A proline in a loop of the target lay at the middle of this site, where both helices of the binder met it. The target was a bacterial toxin of the PemK/MazF family, from a type II toxin-antitoxin system, and the design was a 67-residue minibinder. All structures and effects described here were predicted by a structural model and, though plausible, have not been verified by experiment.

Target sequence: MNPKPGEVWLVDLGLAAKMRPVVIISRYDPNPPRALVIYVPVTTQYRGSAYEVVLPKFPFLQEGSVANVQGLGSIPSVRLERKLGELSDEVMFNIKQALVFALDLEVDIQQDGSPDADA

Starting binder: NLELLYKAYSIAYKGYTELFKIKKYLEKQGLTEEAKKIIKEIEEGMERLNEIMEYLHEEIAKEKAKQ

Folding the sequences together gives this model.
Amino acid sequence: MNPKPGEVWLVDLGLAAKMRPVVIISRYDPNPPRALVIYVPVTTQYRGSAYEVVLPKFPFLQEGSVANVQGLGSIPSVRLERKLGELSDEVMFNIKQALVFALDLEVDIQQDGSPDADA
Amino acid sequence: NLELLYKAYSIAYKGYTELFKIKKYLEKQGLTEEAKKIIKEIEEGMERLNEIMEYLHEEIAKEKAKQ
């Protein structure tokens, strides 16, 4: 199973046997060296931090959902139970920006398809 | 063009996010009758911005299919 970044999946994180929505952030890899995916959890508990990315309304998520990049983790790909949907490119861009902040990275990220239009 | 569509989506999304933050702030301050009226107006604006974002998402998909 090889999910793509931006897909939202219902997963069993092993706590209280409760399924949770997560955003896949790992790159698509048809031949991953390990059967793991990297994810960010979705929650309705908004704390107002820079780690939280507000999600627009999607039919597959509860209203008021945010992506909490502080909860970044990895799970075995077999834990992916059902694909719920996909986030838009701009929402994913904001999640990636929050990851840059959360991981203390010294990088700039660019929006897909935009940089060459400036030349 | 695709760049203009991405910029339009980005602006709508920033607006949605700011309205969301205002709503959460008002909810934390206690739900007086005045706060409930303001929250209702904010929720209507958020719904309108969601509609705009959905439209732009479809237009972006169409434009990407041309490229």

The binder's first helix laid Y13, Y16, T17 and F20 across target V54, with the two tyrosines also reaching the proline, P56. Binder Y6, Y9 and S10 faced a polar patch formed by target S88, D89 and E90, while the second helix ran past target P56, K57, S88 and D89. Each mutant was made from, and compared with, the best design up to that point, called the parent sequence.

Y6F left predicted binding essentially unchanged. The binder's tyrosine had made a hydrogen bond to target D89, whereas phenylalanine, lacking the hydroxyl, only grazed that residue. The bond apparently contributed little, and the parent sequence stayed as it was.

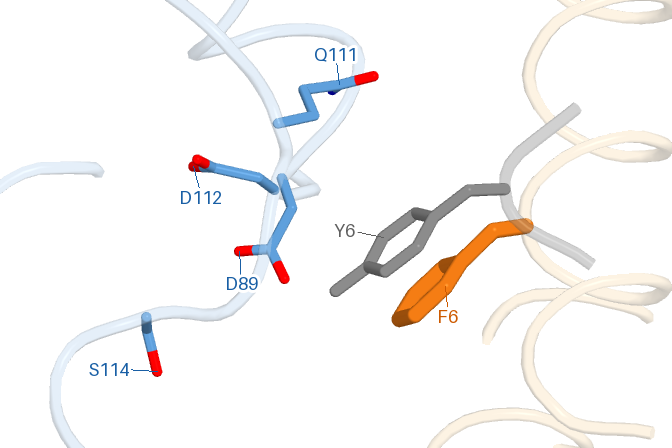
Y6F beside target D89 and Q111, with the old side chain in gray, the new one in orange and target residues in blue. In every panel, a dashed line is a polar contact in that particular model; some don't hold up in repeat predictions, and the text doesn't count them.

With F20I, the modelled interface deteriorated sharply. The phenylalanine had rested against target Y46, V54, G64 and V66, and the mutant could not be placed reliably on the target. Isoleucine is also hydrophobic, but its shorter, branched shape probably could not cover the same surface.

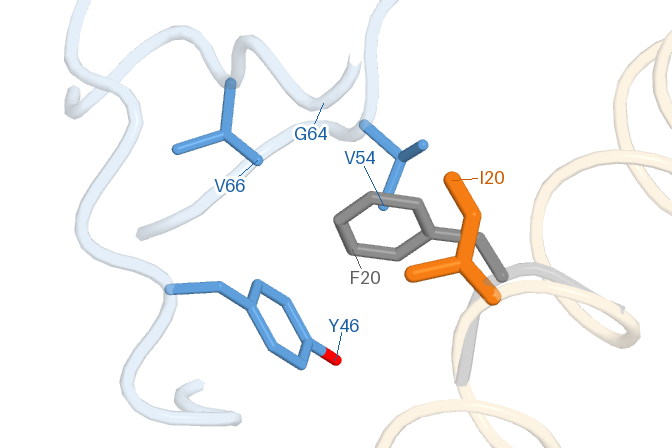
F20I overlaid on the parent's pose, among target Y46, V54, G64 and V66.

E47M+K64R greatly reduced predicted binding. Both positions on the second helix had formed salt bridges, E47 with target K57 and K64 with target D89, and the mutant had no dependable binding mode. Methionine removed a charge, while arginine kept one in a different shape, but their effects could not be separated.

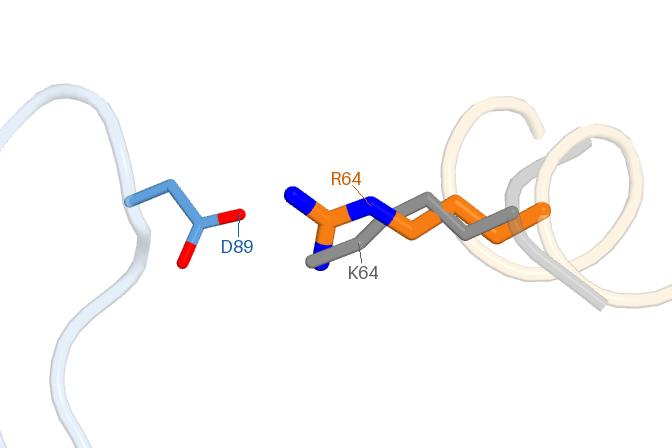
K64R superimposed on the parent's pose, next to target D89.

The modelled interaction got much weaker with H57T. The binder's histidine had leaned on target S88, and after the change the position of the whole binder was uncertain. Threonine may have been too short to reach the serine, and it is also a relatively poor helix former.

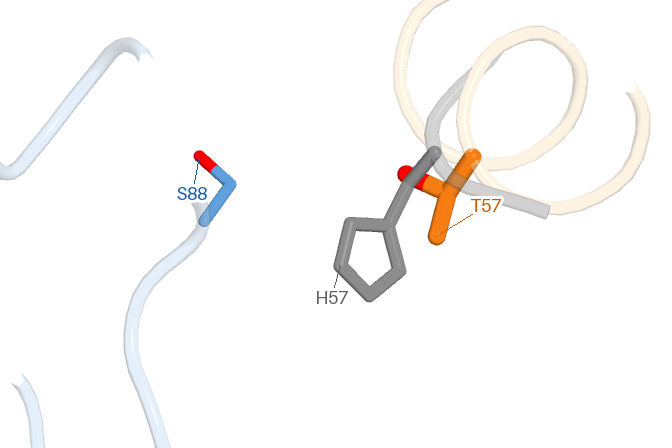
H57T and target S88, shown in the parent's pose.

E54A improved the modelled interface. Neither glutamate nor alanine at this position on the second helix made a lasting contact with the target, so contacts did not explain the gain. Alanine favors helices and may have steadied the binder's own fold. The change entered the parent sequence.

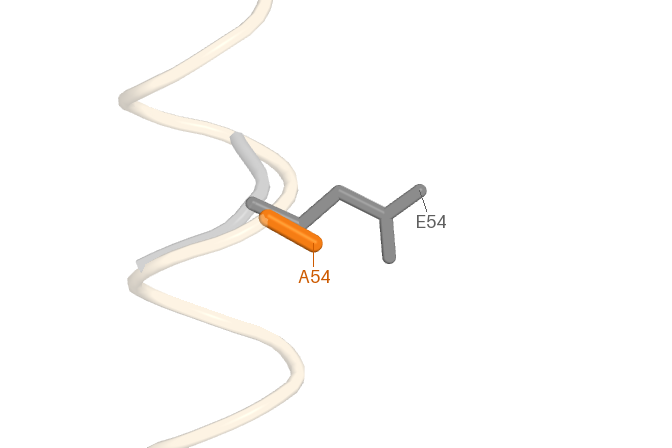
E54A on the binder, with no target residue near enough to be drawn.

Predicted binding fell steeply with Y13E. The tyrosine had hydrogen-bonded to the backbone of target V54 while nestling among P56, E90, V91 and N94, and no convincing complex emerged for the mutant. Glutamate probably left that space poorly filled and brought a negative charge close to target E90.

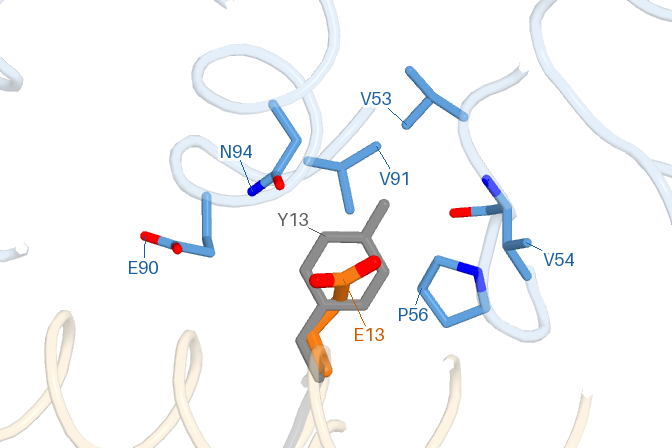
Y13E laid onto the parent's pose, with target V54, P56, E90, V91 and N94.

L2S made the modelled interaction much weaker. The leucine, near the start of the first helix, had no persistent contact with the target, yet the serine mutant could not be docked with any certainty. No lost contact accounted for this, though leucine may have supported the helix or the binder's internal packing.

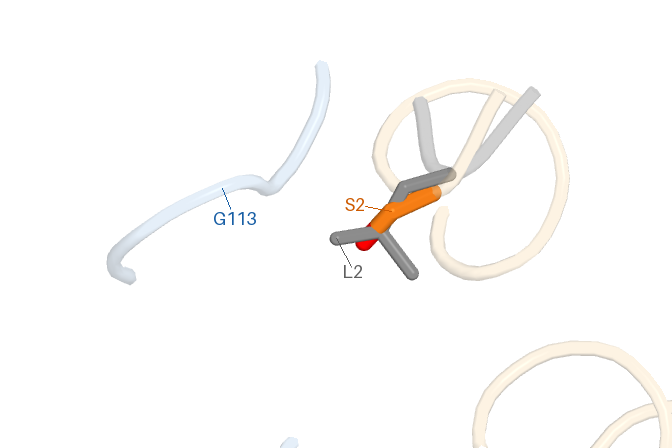
L2S near target G113, overlaid on the parent's pose.

For F20M+K28G, predicted binding was greatly reduced. Binder F20 had covered target Y46, V54, G64 and V66, whereas K28 had only brushed target R47, and the mutant's placement was unresolved. Loss of the ring would fit the result of F20I, but glycine could also have loosened the first helix, so neither change could be blamed alone.

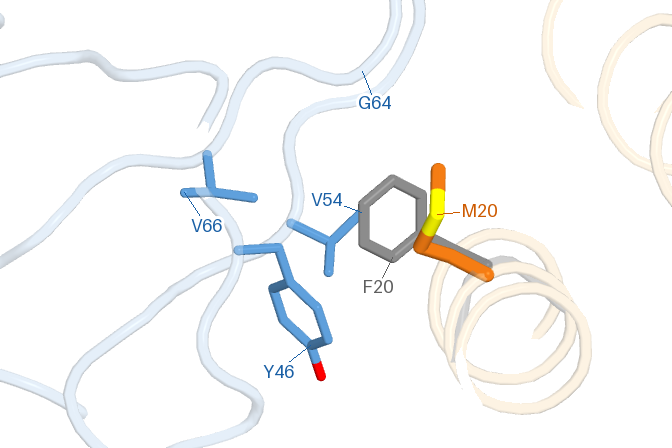
F20M set in the parent's pose against target Y46, V54, G64 and V66.

The modelled interaction got stronger with M53L. Leucine on the second helix sat against target P56 as methionine had, and binder H57, one turn along, gained a hydrogen bond to target S88. The less flexible leucine may have seated this helix better while preserving a nonpolar contact with the proline. M53L joined E54A in the parent sequence.

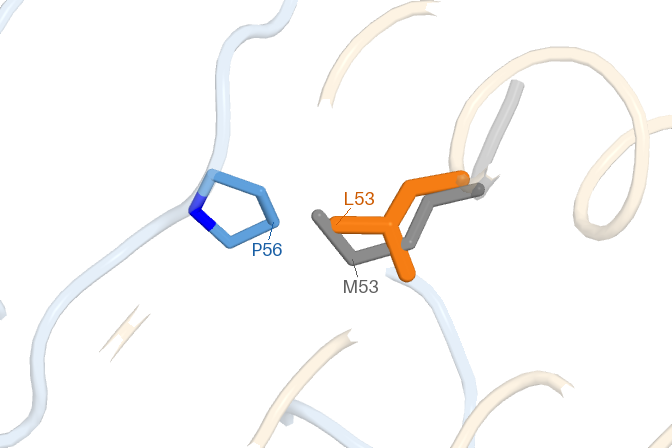
M53L next to target P56.

E3K+Y16S caused a large deterioration of the modelled interface. Binder E3 had made only glancing contact with target P115, but Y16 had lain over target V54 and P56, and neither replacement held a steady contact. The binder shifted, and its L53 also came away from P56. Removal of the ring seemed the likelier cause, although the charge reversal was not tested separately.

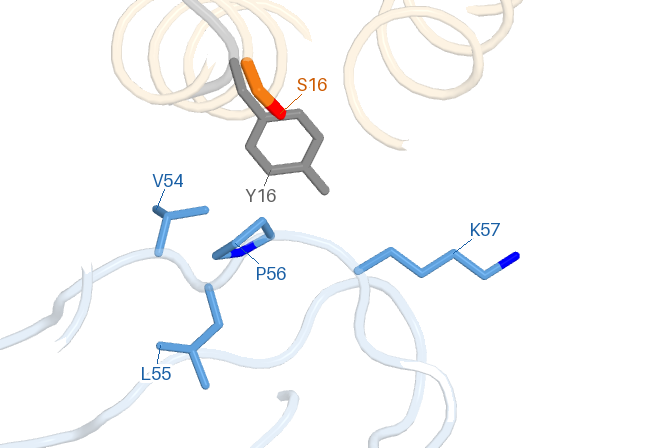
Y16S beside target V54, L55, P56 and K57.

K24I reduced predicted binding severely. Isoleucine on the first helix still touched target Y46, as lysine had, but binder Y6 lost a contact it had by then made with target G113, and binder H57 lost its hydrogen bond to S88. The long, positively charged lysine may have suited the edge of the site better than a short, branched side chain.

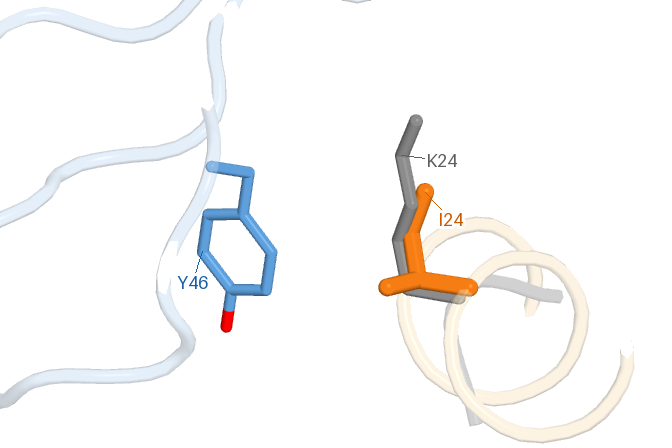
K24I alongside target Y46.

With K24F at the same position, the modelled interaction got weaker, though by less. Phenylalanine reached target R47 and G48 in addition to Y46, while the same distant contacts of binder Y6 and H57 disappeared. Touching more of the target evidently did not make up for replacing the lysine.

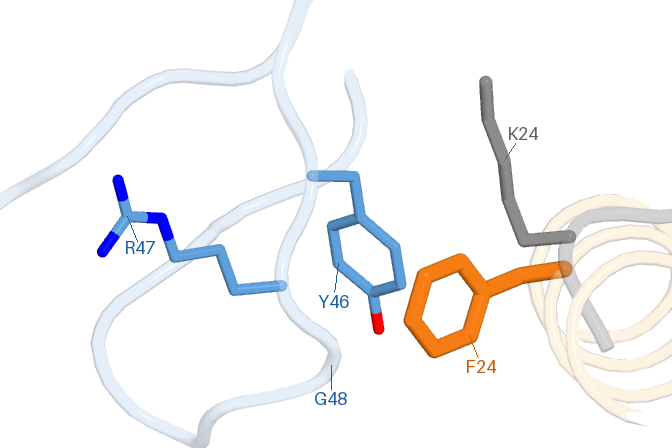
K24F with target Y46, R47 and G48.

Predicted binding stayed about the same with Y16F, which was not carried forward. Phenylalanine kept the contacts with target V54 and P56, suggesting that the ring mattered more than the hydroxyl. This mutant also lost the contact of binder Y6 with target G113 and the bond from binder H57 to S88, so those losses alone were unlikely to explain the K24 results.

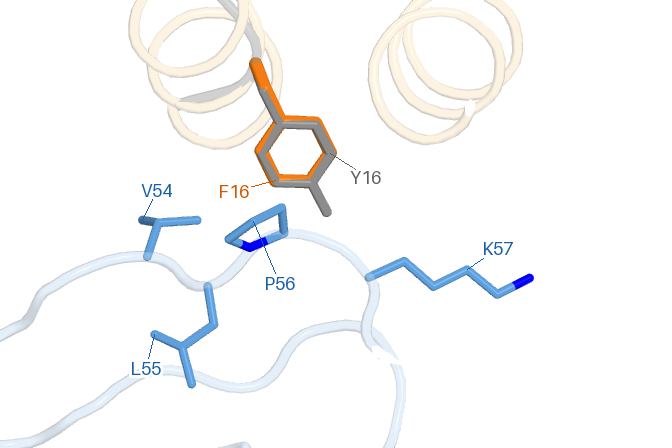
Y16F against the target stretch from V54 to K57.

The modelled interface deteriorated with Y13H. Histidine kept the hydrogen bond to the backbone of target V54, stayed against P56 and N94, and added a bond to N94, but it no longer touched E90 or V91. Nearby, binder Y6 left target D89 for E90 and Q111, binder Y9 lost its bond to S88, and binder L2 met target G113. The smaller, more polar ring probably filled the space less well than tyrosine.

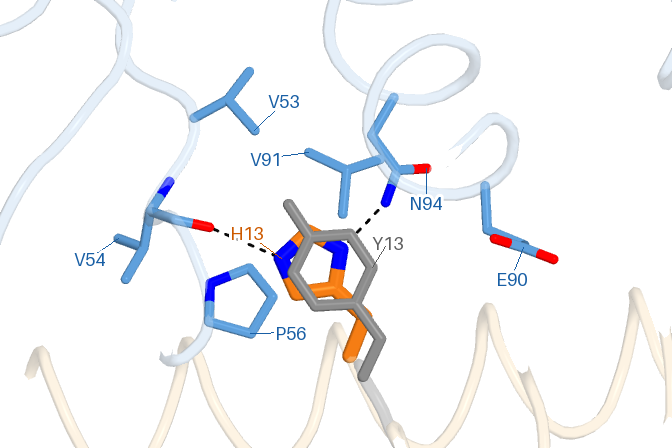
Y13H surrounded by target V54, P56, E90, V91 and N94.

T17L+N50D weakened the modelled interaction drastically. Binder T17 had touched target V54, and N50 had lain against target K57 and hydrogen-bonded to its backbone. No trustworthy arrangement was found for the mutant. Leucine may have crowded the valine, or aspartate may have failed because its side chain cannot donate a hydrogen bond as asparagine's does.

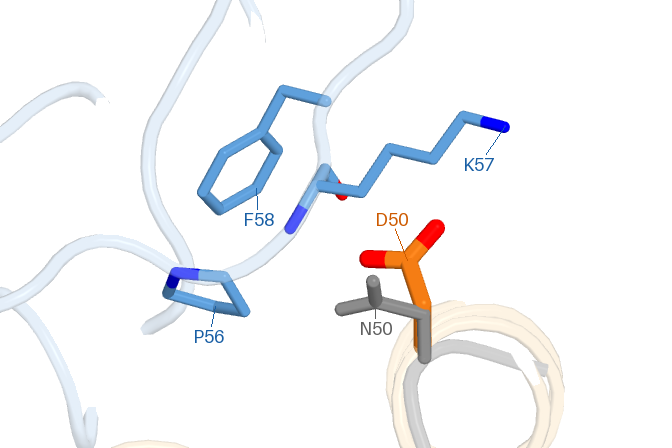
N50D overlaid on the parent's pose, near target P56, K57 and F58.

S10H+K64A led to a large drop in predicted binding. The changes removed a serine hydrogen-bonded to target E90 and a lysine paired with target D89, and the binder's orientation became doubtful. Histidine may have been too bulky for the serine's place, or the salt bridge may have been needed, and this mutant could not distinguish the two.

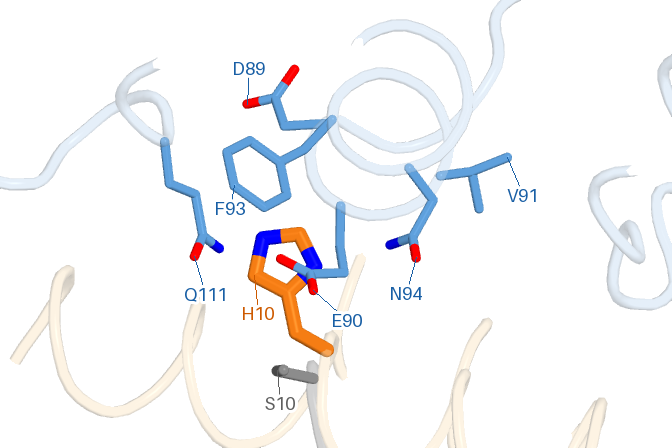
S10H placed in the parent's pose, with target D89, E90, V91 and N94.

With Y13W+K24E, the modelled interface deteriorated badly. Binder Y13 had been bonded to the backbone of target V54 and K24 had rested on target Y46, but the mutant's structure was too uncertain to assign new contacts. Tryptophan may have been too large, and glutamate reversed the lysine's charge. Both positions had already proved sensitive alone, so either change could have been responsible.

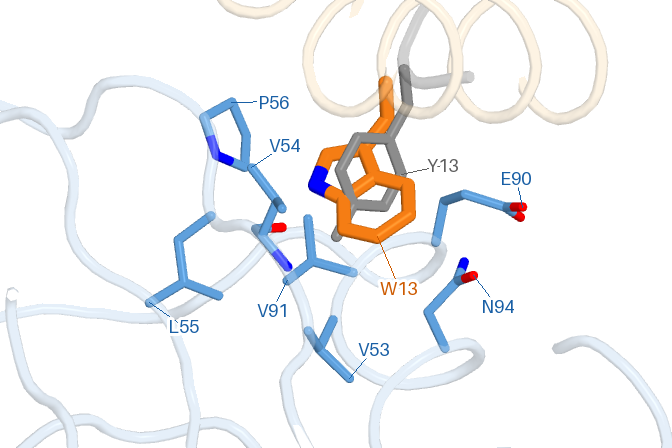
Y13W superimposed on the parent's pose, among target V54, P56, E90 and N94.

Y6H+R48I improved predicted binding. The tyrosine had hydrogen-bonded to target D89 and touched G113, whereas histidine stayed against D89 and bonded to target E90, which binder S10 no longer contacted. Binder position 48 had no regular contact with the target before or after, although a like-charge approach between binder E47 and target E63 disappeared. The gain could have come from the new bond, from reduced repulsion or from an effect of isoleucine within the binder. Neither change was isolated, and both were kept.

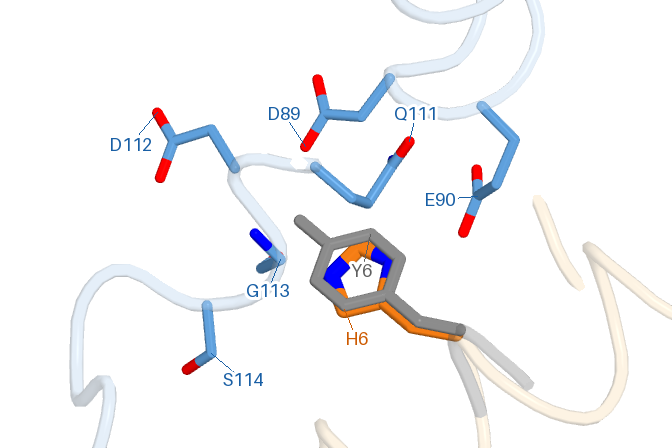
Y6H beside target D89, E90, Q111 and G113.

The best design overall was therefore Y6H+R48I+M53L+E54A. Its predicted binding was greatly improved over the start, and its interface was modelled with confidence.

Final binder: NLELLHKAYSIAYKGYTELFKIKKYLEKQGLTEEAKKIIKEIEEGMEILNEILAYLHEEIAKEKAKQ

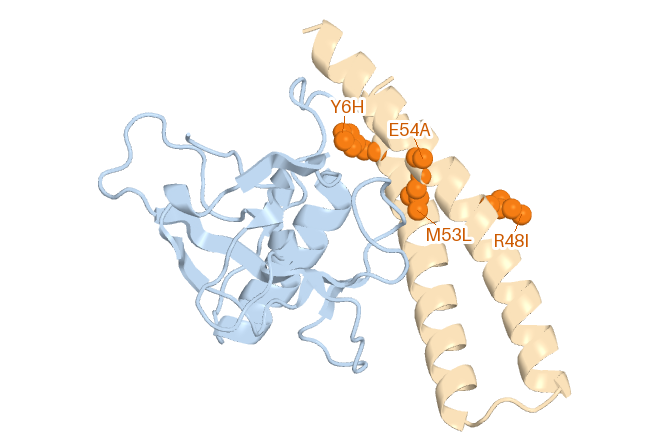
The whole final complex, with the target in pale blue, the binder in pale orange and the side chains of Y6H+R48I+M53L+E54A as orange spheres.

Taken together, the predictions favored a row of aromatic side chains on the binder's first helix, covering the target surface around V54 and P56. Position 13 did best with tyrosine, which combined a backbone hydrogen bond with broad packing. Position 16 accepted tyrosine or phenylalanine, position 20 preferred phenylalanine, and position 24 preferred lysine beside target Y46. On the second helix, the predictions favored leucine at 53 against the proline, histidine at 57 against target S88, and alanine at 54, where there was no steady target contact.

At the target's acidic D89 and E90, the favored design offered histidine at binder position 6, which came paired with isoleucine at 48, and lysine at 64. It also kept the hydrogen bonds of binder Y9 and N50, although Y9 was never varied and N50 and K64 were changed only in double mutants. The predictions argued against smaller or charged replacements for the central rings, hydrophobic replacements for binder K24, threonine at 57, and treating a residue such as binder L2 as expendable because it made no steady contact with the target.